The target is a polyhydroxyalkanoic acid synthase from Betaproteobacteria, and the sequence shown may be only one domain of it. Enzymes of this name build polyesters that bacteria store as carbon reserves. The binder is a nanobody, a single antibody domain that grips its target mostly through three loops, CDR1, CDR2 and CDR3. Residues are numbered sequentially along each chain as shown, not by an antibody scheme.

Target: MSIQIRHSHNKSQEEARKLAEQVAEQMKNEFAMEYRWDGDVLNFQRPGVSGQLMLPPGEVVMDVKLGFLLSAMKPRIEGEVRKFLTQQFG

Starting binder: EVQLVESGGGLVQPGGSLRLSCAASDYTDSIASTGWYRQAPGKGREFVAAIHSSGSTNYADSVKGRFTISRDNSKNTVYLQMNSLRAEDTAVYYCAAVVNGRGIRIYWGQGTQVTVSS

Predicted starting complex, target first:
């Protein structure tokens, strides 16, 4: 089961990377996810959830894959992720 | 804080059965889902089974047909009935609960050892 969100922005690549890390911190605090950068891709991992945040020009793209434990919570998780992206990127 | 206490682990021969229990206490928010993960030596934790507040269930392919997850709401306890056990099922089994409150939180028990050996 997966969630994909695309969010447009007008930030430079450098600023987008800083904002992406703020989203990653929100994800860590809300969902106890660990994250690491792999080049310009931000990877998230914990038992039952994984995902990537990508930074194509003018966009932030979030992919989240949910395991079965959290599958019933998909709408709420999607809503929280959308909120985090809006809070950081506008 | 939710407290989860697993029990029912032990040593069993191949083909045998065990029932794990996960008792939940000390919570003020609703539990949305409860599940079991297991961790064999040198491996990461892997999903085994989940039961949701709706009553729907999910199973890993490796345990379908052999394991059954169930819930007794009067005891706030989730069970994992494990039948036709194999050596590959040897692991520490962890209970996990998703609490749906102000935020979404996942709580873990301390684990119970299951060893399948002749």
């Amino acid at each position: 089961m997966s969630i994909q969100i695309r969010h447009s922005h007008n930030k430079s690549q450098e600023e987008a990377r800083k904002l992406a890390e703020q989203v990653a911190e929100q994800m860590k605090n809300e969902f106890a996810m660990e994250y690491r950068w792999d080049g310009d891709v931000l990877n998230f991992q914990r038992p039952g959830v994984s995902g990537q945040l990508m930074l194509p020009p003018g966009e932030v793209v979030m992919d989240v894959k949910l395991g079965f434990l959290l599958s019933a919570m998909k709408p709420r998780i999607e809503g929280e992720v959308r909120k985090f992206l809006t809070q950081q990127f506008g | 804080e939710v407290q989860l206490v697993e029990s029912g682990g032990g040593l069993v021969q191949p083909g045998g059965s065990l029932r794990l229990s996960c008792a939940a206490s000390d919570y003020t928010d609703s539990i949305a889902s409860t599940g079991w993960y297991r961790q064999a030596p040198g491996k990461g934790r892997e999903f085994v089974a989940a039961i949701h507040s709706s009553g729907s269930t999910n199973y890993a392919d490796s345990v379908k047909g052999r394991f059954t997850i169930s819930r007794d709401n009067s005891k706030n306890t989730v069970y994992l009935q494990m039948n036709s056990l194999r050596a590959e099922d040897t692991a520490v089994y962890y209970c996990a609960a998703v609490v749906n409150g102000r935020g979404i939180r996942i709580y873990w028990g301390q684990g119970t050892q299951v060893t399948v050996s002749s």

The site on the target is mostly helical. Phe68, Leu69, Leu70, Ala72, Met73, Arg76 and Ile77 form its main surface, with Glu30 and Phe31 on helix nearby and Arg46 and Pro47 at the edge, in a strand and a loop. It is largely greasy, with a positive charge at Arg76.

In the starting model, the binder's CDR3 does much of the work. Val98 lies against the target's Leu69 and Leu70, Ile104 against Phe31, Met73, Arg76 and Ile77, and Ile106 against Arg46 and Leu70. Asn100, Gly101 and Arg102 all hydrogen-bond to Arg76. From CDR2, Ala50 meets Leu69, His52 meets Ala72 and Asn58 meets Phe68. Framework residues Tyr37, Phe47 and Trp108 add contacts with Leu69, Phe68 and Pro47.

Both the structures and the verdicts on binding come from computation, not from experiment, so whether any of these designs really binds is unknown. Each mutant below is compared with the running best, which at first is the starting binder.

## Mutant 1: N100D

The substitution N100D, in CDR3, leaves the modelled interaction about as strong as before, and the running best stays as it is. Asn100 touches the target's Met73 and Arg76 and hydrogen-bonds to Arg76. Asp100 keeps both contacts and forms a salt bridge with Arg76 instead. Elsewhere, the binder's Arg102 and Arg105 lose hydrogen bonds to Arg76 and Glu30, and Ile104 leaves Phe31. Opposite charges attract, but here the salt bridge perhaps adds little over the hydrogen bond it replaces.

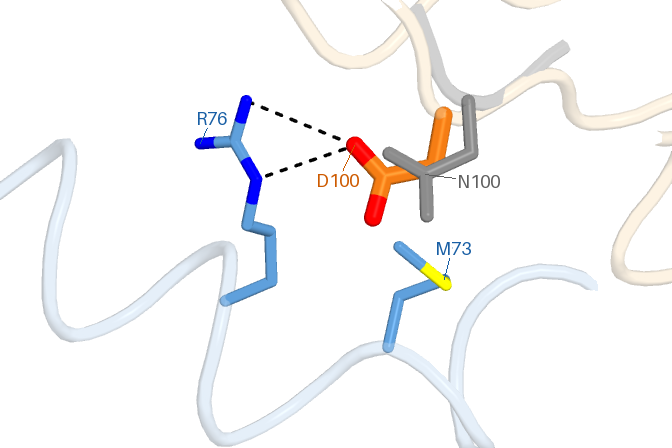
Close-up of N100D with the target's Met73 and Arg76; the old side chain is gray, the new one orange and the target's residues blue. Dashes in these pictures mark polar contacts in a single prediction; the discussion ignores those that don't recur across predictions.

## Mutant 2: G35R

G35R places a long, charged side chain in CDR1, and the predicted loss is large. The running best is unchanged. Gly35 makes only slight contact with the target's Leu69, while the Arg35 mutant can no longer be placed on the site with any confidence. A likely reason is size: glycine has no side chain, and arginine's is bulky.

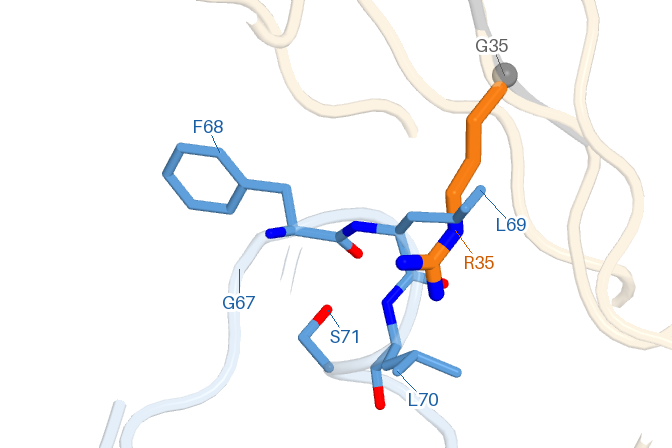
Close-up of G35R, laid onto the earlier design's pose, with the target's Gly67, Phe68, Leu69, Leu70 and Ser71.

## Mutant 3: A50G and G103A

This mutant combines A50G in CDR2 with G103A in CDR3. Its modelled interaction gets stronger, and it becomes the running best. Ala50 rests on the target's Leu69, whereas Gly50 only grazes Phe68 and Leu69. Meanwhile the neighbouring His52 gains contact with Phe68 and hydrogen bonds to the backbone of Phe68 and to Ser71. Asn100 gives up its packing against Arg76 but not its hydrogen bond. Residue 103 has the same faint contacts with Glu30 and Arg76 before and after. The smaller Gly50 may give His52 room, but the two substitutions arrive together, so neither can be credited alone.

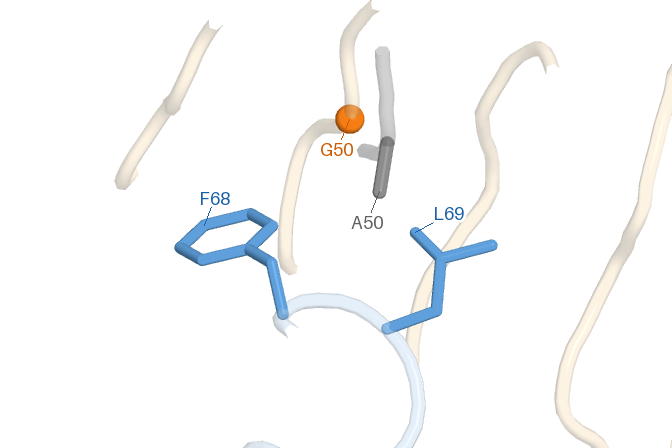
Close-up of A50G with the target's Phe68 and Leu69.

## Mutant 4: I104A

I104A trims a greasy CDR3 side chain, with no real change in predicted binding. The substitution is not carried forward. Ile104 lies against the target's Met73, Arg76 and Ile77; Ala104 touches Phe31 and Ile77. Around it, Val98 gains Met73, while Ala32 and Asn100 lose that residue and His52 lets go of Ser71. Alanine is smaller but still nonpolar, which may be enough for this greasy patch.

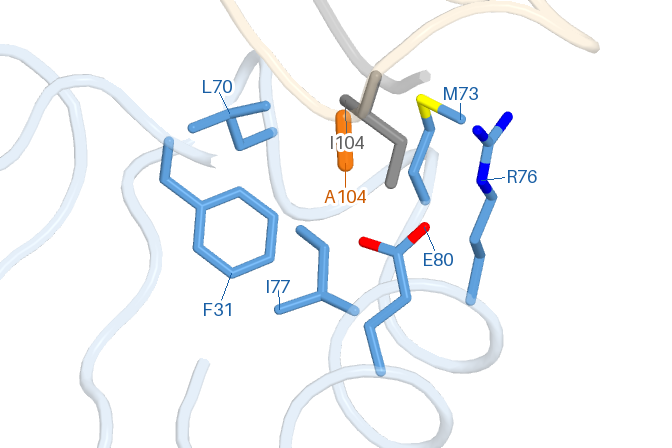
Close-up of I104A with the target's Phe31, Leu70, Met73, Arg76, Ile77 and Glu80.

## Mutant 5: G50Y

With G50Y, a large aromatic ring replaces the glycine in CDR2, and the modelled interaction gets far weaker. The running best keeps Gly50. That glycine only brushes the target's Phe68 and Leu69, and with Tyr50 the model no longer settles on a credible arrangement at the site. Tyrosine often serves well in antibody interfaces, but this spot is probably too tight for its bulk.

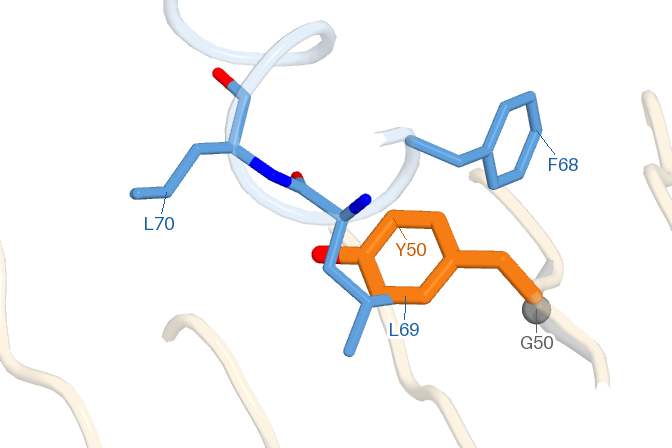
Close-up of G50Y, laid onto the earlier design's pose, with the target's Phe68, Leu69 and Leu70.

## Mutant 6: I106V

Shortening a CDR3 side chain slightly, I106V makes no appreciable difference to predicted binding, so Ile106 stays in the running best. Ile106 sits against the target's Leu70; Val106 keeps that contact and also reaches Arg46. The two side chains are both nonpolar and close in size, which may be why the model treats them alike.

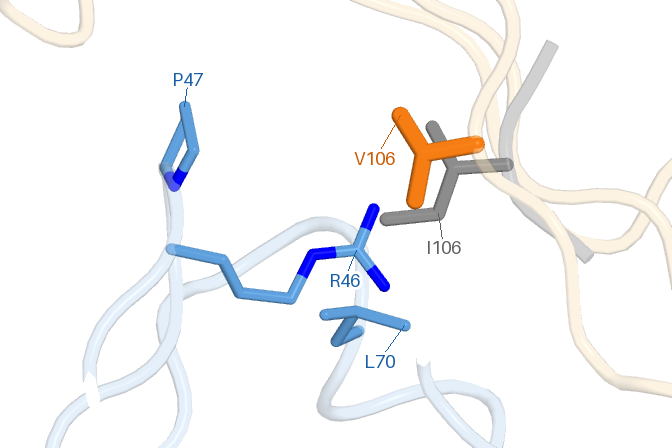
Close-up of I106V with the target's Arg46, Pro47 and Leu70.

## Mutant 7: I51W and N100D

I51W in CDR2 is paired here with N100D in CDR3. The pair comes out level with the running best in the model and is not kept. Both Ile51 and Trp51 have only marginal contact with the target's Phe68 and Leu69. At position 100, Met73 is still covered, and a salt bridge to Arg76 again replaces the hydrogen bond. Tryptophan's extra surface apparently finds little of the target to cover from position 51.

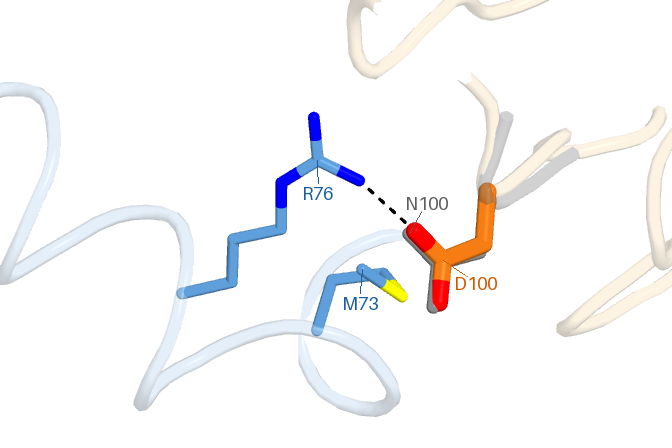
Close-up of N100D with the target's Met73 and Arg76.

## Mutant 8: S33E

S33E, in CDR1, brings a large predicted loss, and the running best retains Ser33. The serine side chain hydrogen-bonds to the backbone of the target's Leu69 and also rests against that residue. Once Glu33 takes its place, the model offers no dependable placement on the site. Glutamate is larger than serine, so a snug fit beside Leu69 may be lost.

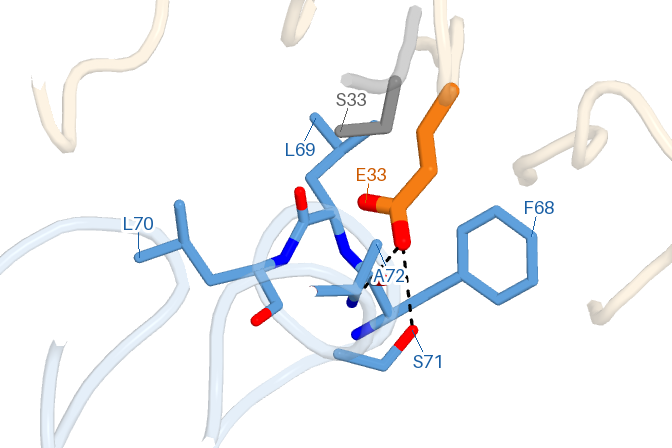
Close-up of S33E with the target's Phe68, Leu69, Leu70, Ser71 and Ala72.

## Mutant 9: I104V

I104V returns to the CDR3 position where alanine made no difference. This time there is a predicted gain, and the mutant becomes the running best, carrying A50G, G103A and I104V. Val104 meets the same target residues as Ile104 did: Met73, Arg76 and Ile77. Elsewhere, the binder's Arg45 picks up Pro47, and His52 loses its packing against Ser71. These small shifts do not clearly explain the improvement.

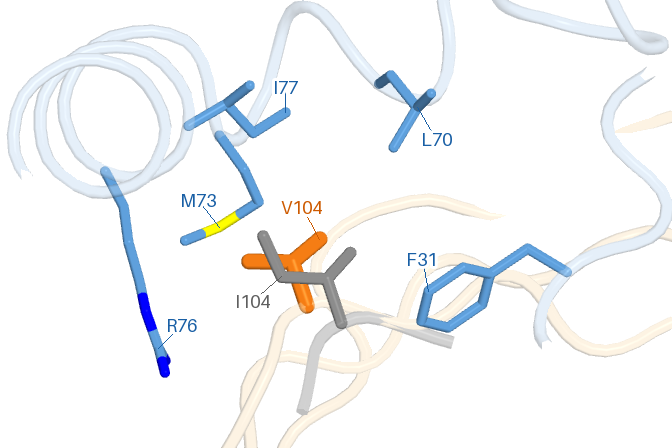
Close-up of I104V with the target's Phe31, Leu70, Met73, Arg76 and Ile77.

## Mutant 10: R102D

R102D reverses a charge in CDR3, yet the modelled interaction stays about as strong, and the substitution is not adopted. Arg102 hydrogen-bonds to the target's Arg76 through its backbone, and Asp102 does the same. Because that bond does not depend on the side chain, swapping the side chain may matter little here.

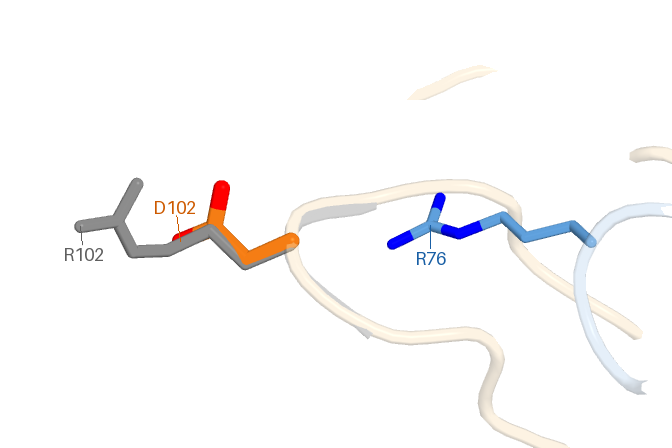
Close-up of R102D with the target's Arg76.

## Mutant 11: I51M

For I51M, in CDR2, predicted binding is essentially unchanged, and Ile51 remains in the running best. Like Ile51, Met51 has only faint contact with the target's Phe68 and Leu69. A side chain so marginal to the interface probably has little influence on it, which also agrees with the result for the pair containing Trp51.

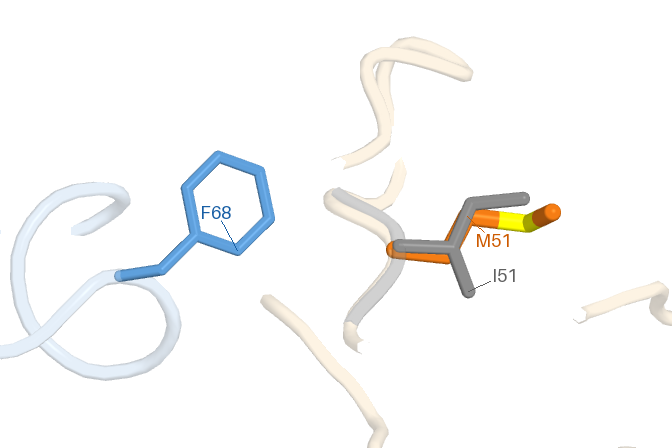
Close-up of I51M with the target's Phe68.

## Mutant 12: S33N

S33N swaps one uncharged polar residue for another in CDR1, and still the modelled interaction gets far weaker. The running best is unchanged. Ser33 offers the target's Leu69 both a hydrogen bond to its backbone and a close contact; with Asn33, no trustworthy placement emerges. Asparagine can form hydrogen bonds too, so its greater size is the likelier problem.

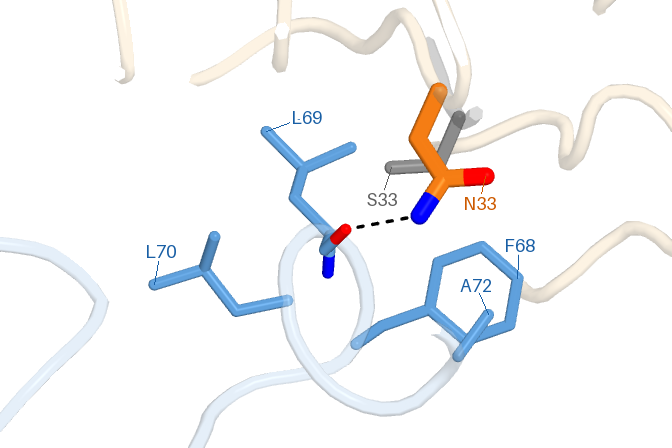
Close-up of S33N with the target's Phe68, Leu69, Leu70 and Ala72.

## Mutant 13: G50A and V98G

Here G50A restores the original CDR2 alanine, while V98G strips a CDR3 side chain. Together they cause a large predicted loss, and neither is kept. Gly50 only skims the target's Phe68 and Leu69, but Val98 lies firmly against Leu69 and Leu70. In the mutant, the model loses confidence in the whole arrangement. Removing valine's greasy side chain may be the heavier blow, although this pair alone cannot separate the two effects.

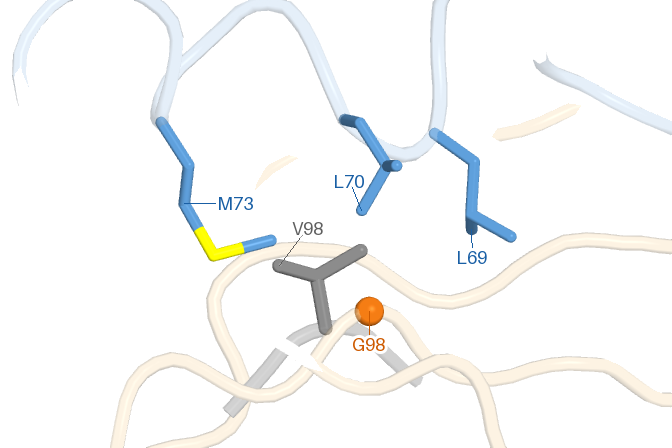
Close-up of V98G with the target's Leu69, Leu70 and Met73.

## Mutant 14: G50A and R102D

G50A appears again, now alongside R102D. The modelled interaction gets weaker, though the binder still sits on the site, and the running best stands. Ala50 gains packing against the target's Leu69, but His52 loses its contact with Phe68 and its hydrogen bonds to Phe68's backbone and to Ser71. Asp102 keeps the backbone bond to Arg76. Since R102D alone changes nothing appreciable, the added bulk of Ala50 is the likelier cause.

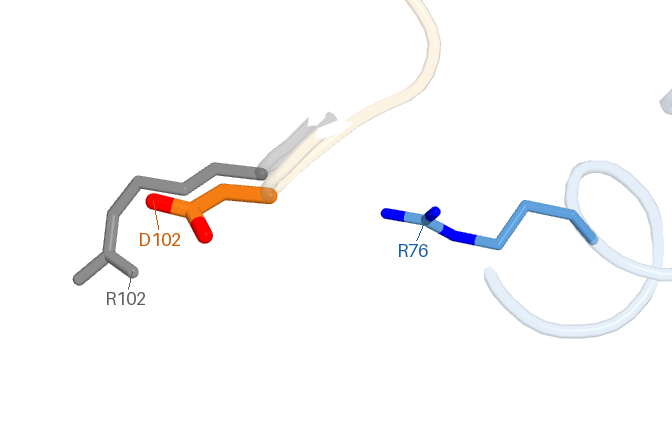
Close-up of R102D with the target's Arg76.

## Mutant 15: S33V

S33V puts a nonpolar side chain in CDR1, and the predicted loss is again large. Ser33 stays in the running best. Its hydrogen bond to the backbone of the target's Leu69 is one that valine's side chain cannot make, and the model finds no convincing placement for the mutant. Valine is also larger than serine, so lost polarity and added size may both contribute.

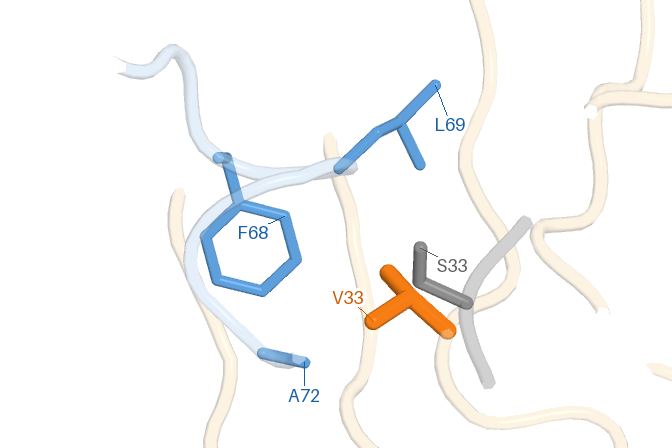
Close-up of S33V with the target's Phe68, Leu69 and Ala72.

## Mutant 16: N100H

N100H, in CDR3, weakens the modelled interaction, and the running best keeps Asn100. Both residues touch the target's Met73, but His100 lacks the hydrogen bond that Asn100 makes to Arg76. Losing that polar partner probably accounts for the drop, since Asp100, which still engages Arg76, holds level.

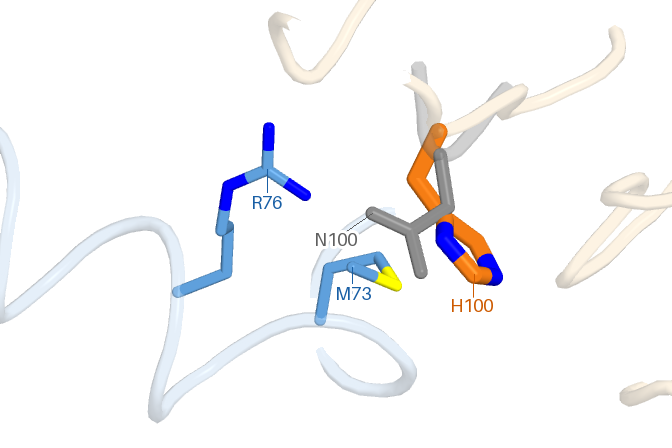
Close-up of N100H with the target's Met73 and Arg76.

## Mutant 17: I106W

I106W installs a large aromatic side chain in CDR3. The modelled interaction gets stronger, and the mutant becomes the running best, adding I106W to A50G, G103A and I104V. In the preceding model Ile106 only grazes the target's Arg46, whereas Trp106 lies against Arg46, Gly48, Leu69 and Leu70. Arg45 loses its contact with Pro47. Tryptophan's broad, greasy surface probably suits this stretch, where valine merely matched isoleucine.

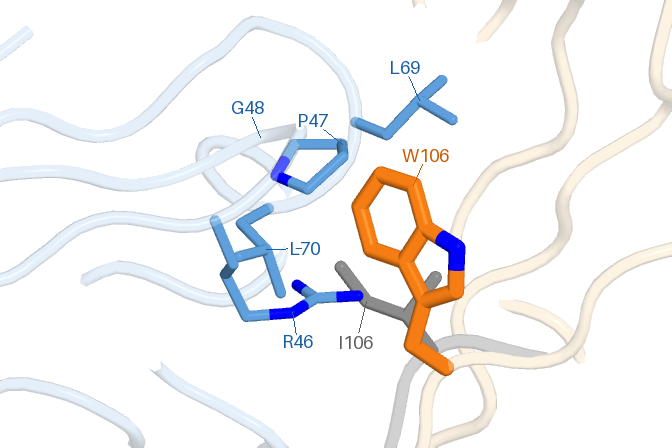
Close-up of I106W with the target's Arg46, Pro47, Gly48, Leu69 and Leu70.

## Mutant 18: N100D

N100D is placed on the newest running best, and once more predicted binding is about the same, so Asn100 stays. Asp100 keeps the contact with the target's Met73 and trades the hydrogen bond to Arg76 for a salt bridge. As before, the model seems to value the two kinds of polar link about equally.

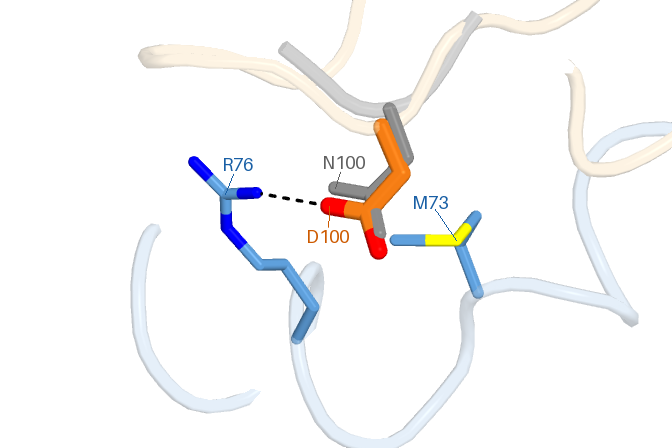
Close-up of N100D with the target's Met73 and Arg76.

## What this target wants from a binder

The overall best is the mutant carrying A50G, G103A, I104V and I106W, with a large predicted gain over the starting binder, though confidence in its modelled interface is only moderate.

Final binder: EVQLVESGGGLVQPGGSLRLSCAASDYTDSIASTGWYRQAPGKGREFVAGIHSSGSTNYADSVKGRFTISRDNSKNTVYLQMNSLRAEDTAVYYCAAVVNGRAVRWYWGQGTQVTVSS

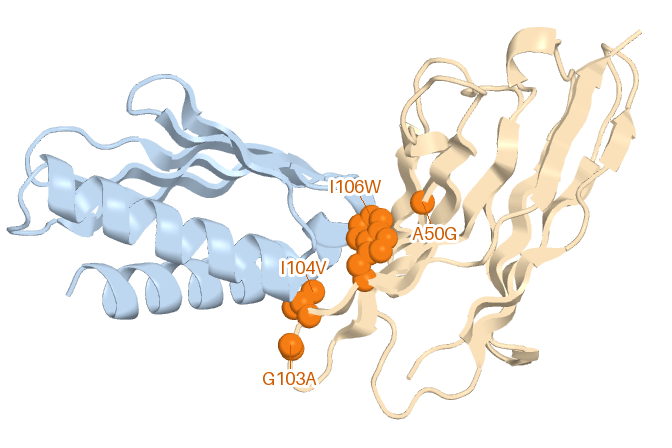
The whole final complex, with the target pale blue, the binder pale orange and the side chains that differ from the start shown as orange spheres.

The predictions favor a close-fitting, mostly greasy binder that also answers Arg76. Near the target's Leu69, small residues matter. Position 33 favors serine, and glutamate, asparagine and valine all fail there. Position 50 favors glycine: tyrosine is far worse, and alanine appears to cost His52 its bonds to Phe68 and Ser71, though it was only seen in combinations. Arginine at position 35 is also best avoided.

In CDR3, position 106 rewards a broad aromatic side chain across Arg46, Gly48, Leu69 and Leu70. Position 104 accepts small to medium nonpolar residues, with valine ahead for reasons the contacts leave open. Val98 looks worth keeping for its hold on Leu69 and Leu70, but its loss was seen only alongside G50A.

For Arg76, position 100 needs a side chain that keeps a polar link, and asparagine and aspartate serve equally while histidine falls short. Position 102 bonds through its backbone and tolerates a change of charge. Position 51 lies at the margin, so larger side chains there bring no predicted benefit. The part played by G103A remains unresolved, because it was never seen apart from A50G.